Q: A tyrosine on one helix of the target, a DUF3263 domain-containing protein from Rhodococcus, lies against the binder's third helix. The target sequence is: MNATELSILEMEKRYYQYASSKEEAIRNELSLSPIRYYQKLASIIDNPEVIAAEPVLTGRLRRIRDRASERRCHRPRSA

The starting minibinder is: PDEVEAEAEEIPDEDLRDALRELAESDDPEDAFTAVMLRAVEYARSQGSSEEEDDAFLRRVLRVARRILRRRLRRRQ

This is the structural model for those sequences.
Amino acid sequence: MNATELSILEMEKRYYQYASSKEEAIRNELSLSPIRYYQKLASIIDNPEVIAAEPVLTGRLRRIRDRASERRCHRPRSA
Amino acid sequence: PDEVEAEAEEIPDEDLRDALRELAESDDPEDAFTAVMLRAVEYARSQGSSEEEDDAFLRRVLRVARRILRRRLRRRQ
């Protein structure tokens, strides 16, 4: 796991009530655009080494990512 | 009709549209925002689009998500 990946995981451990505050922290602390940040995050949470190191965090992020798909899959087909 | 809701309806992925609606009402707006962005990345990757197309799409999603969060802030006041 490289330094950038570790920094992204550390950022996800923080709580930001406002997305604009998180965006500024991402730019200032990580030197990433928000789009690059989330692209890297999407890859990180599916990485088996990262999952082993941070099972609670990655599990939570994967759960929230998949939540909309799970709701659509549980949508009644006729019943 | 709300401009934010209209912009969200133009997004082609139903799962992403649902994530955006969850963002408007979720008890945890940071998690909902993260879910929107992660879903958007996943959708863009499924389309096989160029880096420029992905950037444009993700910026659009980011803009919509930011407007939803600003609207939520006003509602709490």
């Amino acid at each position: 796991m490289n330094a950038t990946e570790l920094s992204i995981l550390e950022m996800e451990k923080r709580y930001y009530q406002y997305a604009s505050s998180k965006e500024e922290a991402i730019r200032n602390e990580l030197s990433l655009s928000p789009i690059r940040y989330y692209q890297k995050l999407a890859s990180i949470i599916d990485n088996p080494e990262v999952i082993a190191a941070e099972p609670v965090l990655t599990g939570r992020l994967r759960r929230i990512r998949d939540r909309a798909s799970e709701r659509r899959c549980h949508r009644p087909r006729s019943a | 009709p709300d401009e934010v809701e209209a912009e969200a309806e133009e997004i082609p992925d139903e799962d992403l549209r649902d994530a955006l609606r969850e963002l408007a009402e979720s008890d945890d707006p940071e998690d909902a925002f993260t879910a929107v962005m992660l879903r958007a990345v996943e959708y863009a990757r499924s389309q096989g689009s160029s880096e420029e197309e992905d950037d444009a799409f993700l910026r659009r999603v980011l803009r919509v998500a930011r407007r939803i969060l600003r609207r939520r802030l006003r509602r709490r006041q």

How are mutations assessed?

A: Every structure is computed, as is every verdict on whether binding rises, falls or holds; nothing is measured. Each variant is compared with the parent sequence, the best design so far.

Q: What do E30M in binder helix 3 and E51Q in helix 4 do?

A: The pair is predicted to be helpful, and becomes the parent sequence. E30 made a salt bridge to target K22 and a hydrogen bond to Y16's backbone. Methionine instead lies along Y16, Q17, Y18, A19 and K22, suggesting this loop suits a flexible, nonpolar chain. Position 51 has no steady contact either way.

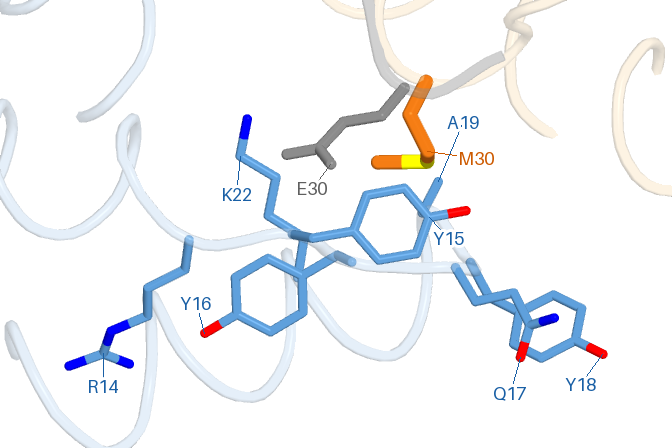
E30M beside target Y16 to A19 and K22, with the old side chain gray, the new orange and target residues blue. In every panel, a dashed line is a polar contact in that particular model; only those that persist from model to model count as bonds in the text.

Q: And A19L with E22Q, in helix 2?

A: This variant comes out ahead in the prediction, and both mutations stay. Leucine rests on target A68, which alanine hardly reached. Glutamine gives up salt bridges to target R67 and R71, but binder D31 and D18 take them over, perhaps offsetting the loss.

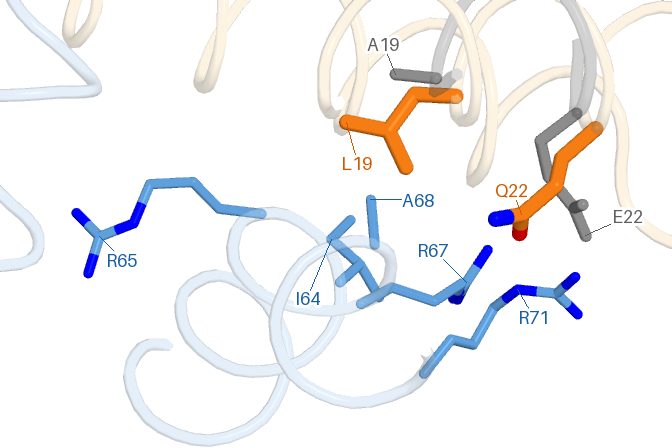
A19L and E22Q with target R67, A68 and R71.

Q: What about A35T in helix 3 with L58M in helix 4?

A: Together they are predicted to be harmful. Threonine meets target I64 as alanine did, while methionine keeps I35 but loses Q39. Binder helix 2 also sheds contacts with target A68 and S69, so the cause is unclear.

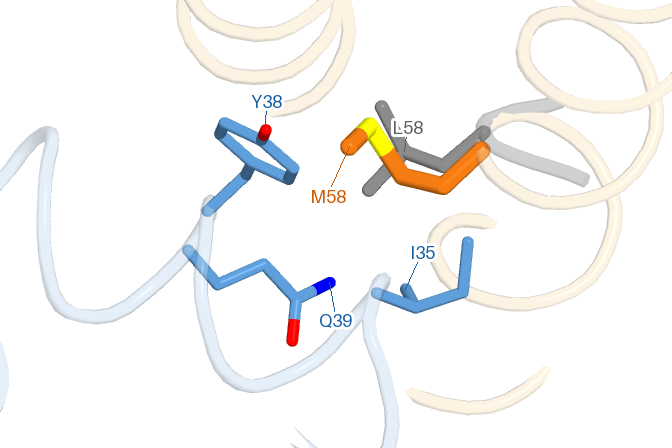
L58M with target I35, Y38 and Q39.

Q: M30H and E42L, both in helix 3?

A: The variant is predicted to be severely damaging. M30 lay along the target loop and E42 sat near the like-charged target D66, but the mutant has no reliable modelled placement, so contacts cannot explain the result.

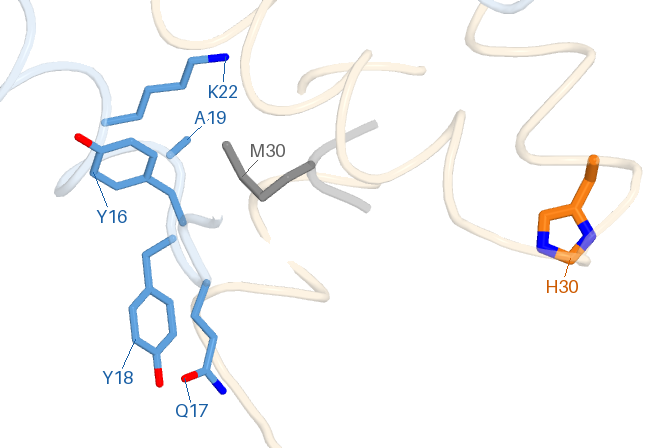
M30H, laid onto the parent's pose, with target Y16 to A19 and K22.

Q: How do Q22L and L58I fare?

A: They are predicted to be harmless, with no gain, so the parent sequence stands. Leucine leans on target R67, which glutamine only grazed, though binder D31 loses its salt bridge there. Isoleucine preserves the contacts with target I35 and Q39.

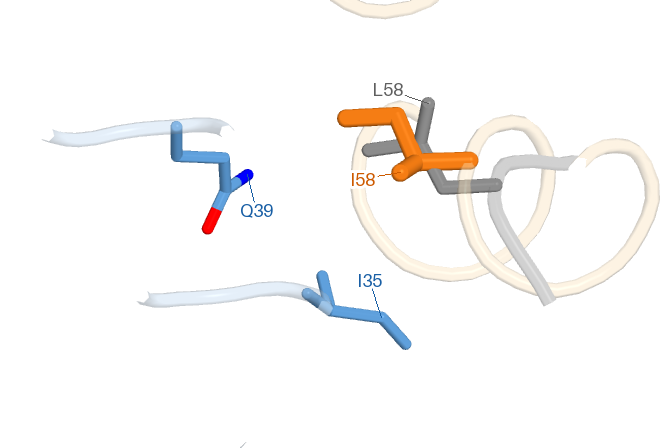
L58I with target I35 and Q39.

Q: What happens with L19D and M30E?

A: The pair comes out behind in the prediction. Aspartate scarcely reaches target A68. Glutamate recovers its bonds to target K22 and Y16 but loses methionine's broad coverage. Both trade nonpolar packing for charge, which may be the cost.

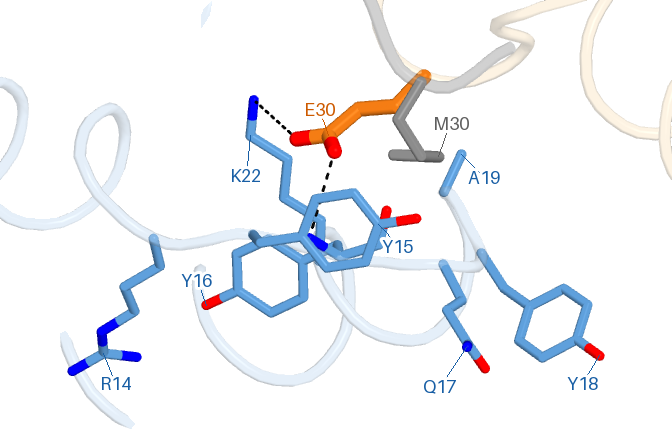
M30E with target Y16 to A19 and K22.

Q: And M30F with T34Y, in helix 3?

A: These are predicted to be strongly harmful. Phenylalanine retains only target Q17 and Y18. Threonine touched target I64 and hydrogen-bonded to K22; tyrosine adds E12, Y16, Y38, L41 and L61. Yet binder helix 2 loses its packing on target A68 and S69, so the rings may displace the binder.

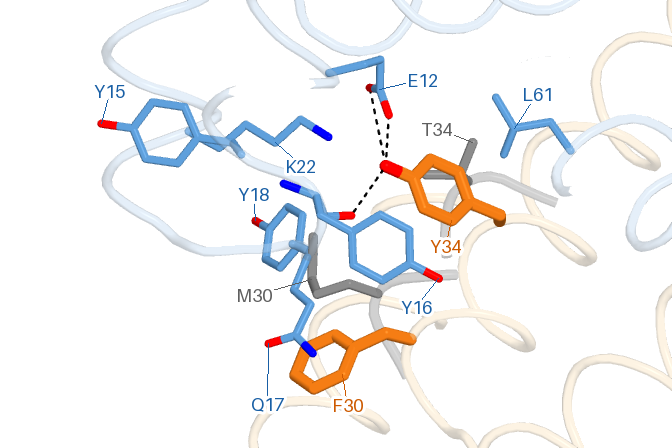
M30F and T34Y with target E12, Y16 to Y18, K22 and L61.

Q: D15W in helix 2 and L73V in helix 4?

A: The prediction puts this variant behind. Aspartate lay against target A68 and S69 and paired with R72; uncharged tryptophan touches D66 instead. Valine still meets target Y18, which makes position 15 the likelier cause.

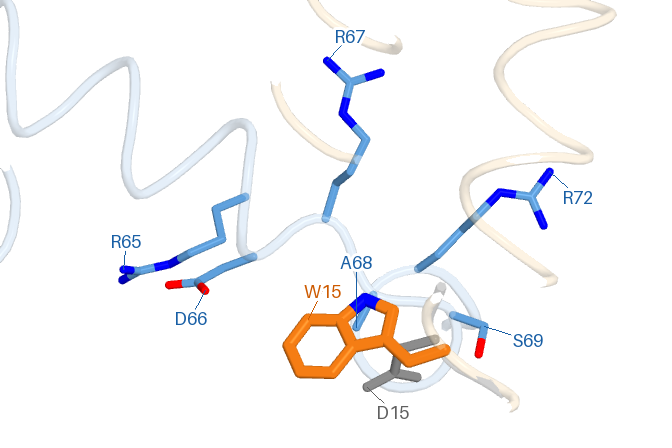
D15W with target D66, A68, S69 and R72.

Q: What about M30I with L38W, in helix 3?

A: The combination is predicted to be highly damaging. Isoleucine loses target Q17 and K22. Leucine nestled among target L41, A42, I45 and R65; tryptophan leaves L41 and reaches L61 and R62, perhaps being too bulky to sit as leucine does.

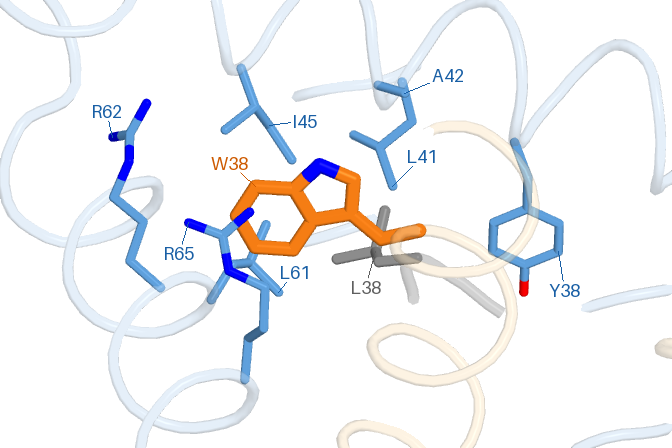
L38W with target L41, A42, I45, L61, R62 and R65.

Q: V41N in helix 3 and L62H in helix 4?

A: They are predicted to be advantageous, and both join the parent sequence. Asparagine keeps target Q39 and A42 but drops Y38. Where leucine made only glancing contact, histidine lies against target I35 and hydrogen-bonds to E23, and binder R66 settles onto target A19 and E23. A hydrogen-bond donor plausibly suits that acid.

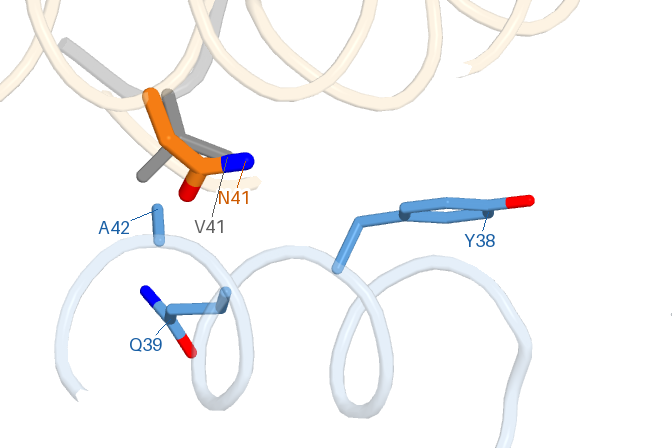
V41N with target Y38, Q39 and A42.

Q: How does L19A do with R39Q, in helix 3?

A: This variant falls behind in the prediction. Glutamine hydrogen-bonds to the backbone of target R65, which arginine only brushed. Alanine, however, gives up leucine's packing on target A68, possibly the greater effect.

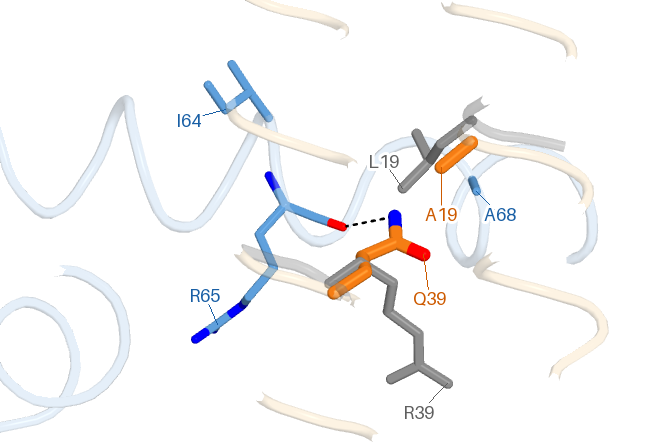
L19A and R39Q with target I64, R65 and A68.

Q: And R39Q with R66S, in helix 4?

A: That pairing is predicted to be very harmful. Glutamine, like arginine, only skims target R65 here. Serine loses R66's salt bridge to target E23 and its packing on A19, and binder H62 stops packing against E23. Losing that arginine probably dominates.

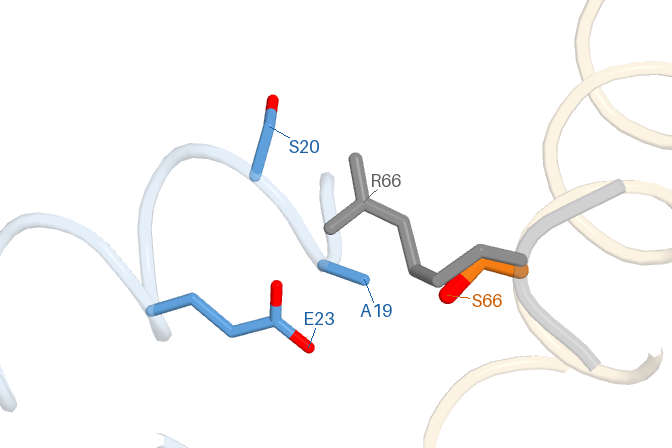
R66S with target A19, S20 and E23.

Q: L19A with T34I?

A: The two are predicted to be damaging. Alanine again falls short of target A68. Isoleucine loses threonine's contact with target I64 and only grazes E12, K22, Y38 and L61, so either mutation could be responsible.

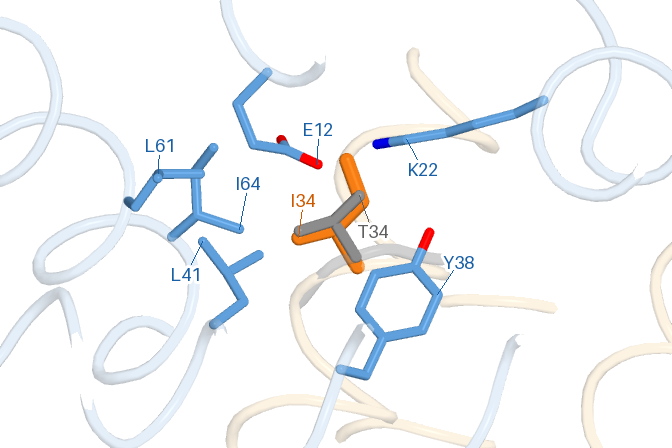
T34I with target E12, K22, Y38, L61 and I64.

Q: What of D18N in helix 2 with L38F?

A: The variant comes out far behind in the prediction. Neutral asparagine loses the salt bridge to target R71 and the contact with A68, and binder D15 loses R72. Phenylalanine touches the same residues as leucine, so the lost charge is the more visible explanation, though ring bulk may contribute.

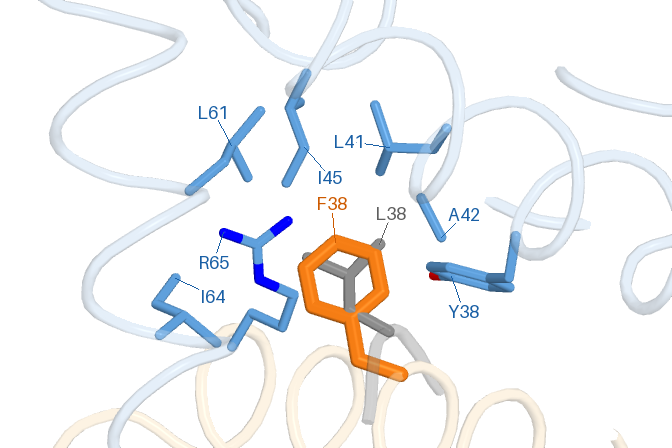
L38F with target L41, A42, I45, L61 and R65.

Q: A35G and N41V?

A: They are predicted to be tolerated, without improvement, and are not kept. Glycine loosens the contact with target I64, while valine regains Y38. These effects may cancel, or L62H may have supplied most of the earlier gain.

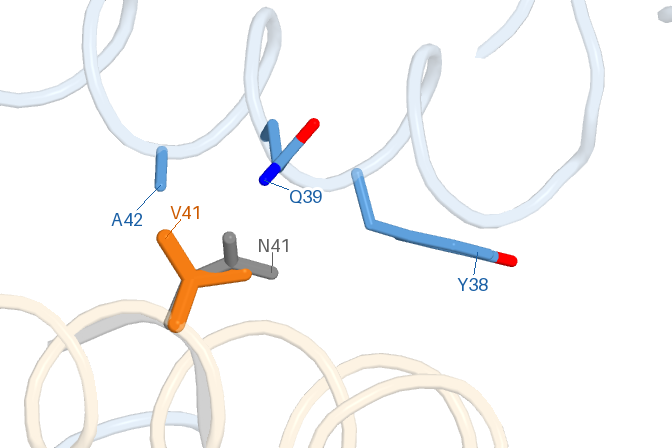
N41V with target Y38, Q39 and A42.

Q: And M30S with N41P?

A: In the prediction, this pair comes out behind. Serine abandons methionine's contacts and merely brushes target Y16. Proline keeps target Q39 and A42 but may strain helix 3, and binder R66 loses its packing on target A19 and E23.

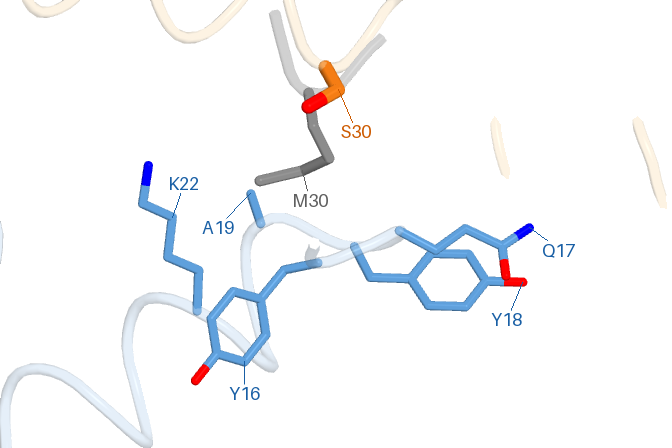
M30S with target Y16 to A19 and K22.

Q: Which design is best overall?

A: The one carrying A19L, E22Q, E30M, V41N, E51Q and L62H, which is predicted to bind far better than the start, with a confidently modelled interface. Its sequence is: PDEVEAEAEEIPDEDLRDLLRQLAESDDPMDAFTAVMLRANEYARSQGSSQEEDDAFLRRVHRVARRILRRRLRRRQ

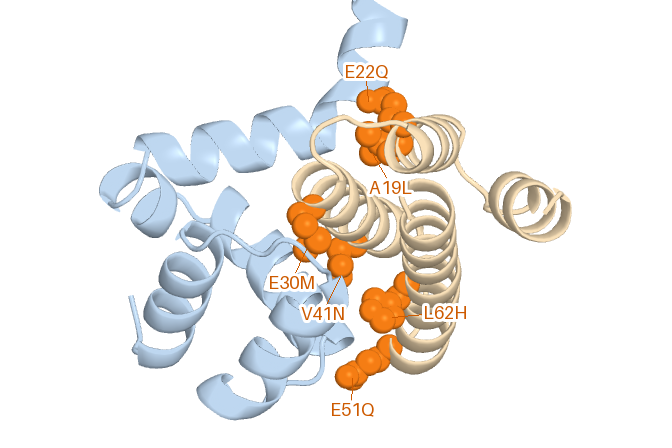
The final complex, target pale blue and binder pale orange, with side chains that differ from the start as orange spheres.

Q: What does this target want from a binder?

A: Mutations came in pairs, so preferences at single positions are inferences. On binder helix 3, the predictions favor flexible methionine at 30 along the target's Q17 to A19 stretch, threonine at 34 against I64, and leucine at 38 among L41, A42, I45 and L61. Binder F33 and M37 cover target Y38 but are never varied.

On helix 2, they favor leucine at 19 against target A68, with aspartates at 15 and 18 facing R72 and R71. On helix 4, they favor histidine at 62 and arginine at 66 beside target E23. Binder positions 22, 41 and 58 appear to allow some latitude.

The predictions argue against aromatic rings at binder positions 30, 34 and 38, short side chains at 19 and 30, and removing the charges at 15, 18 or 66.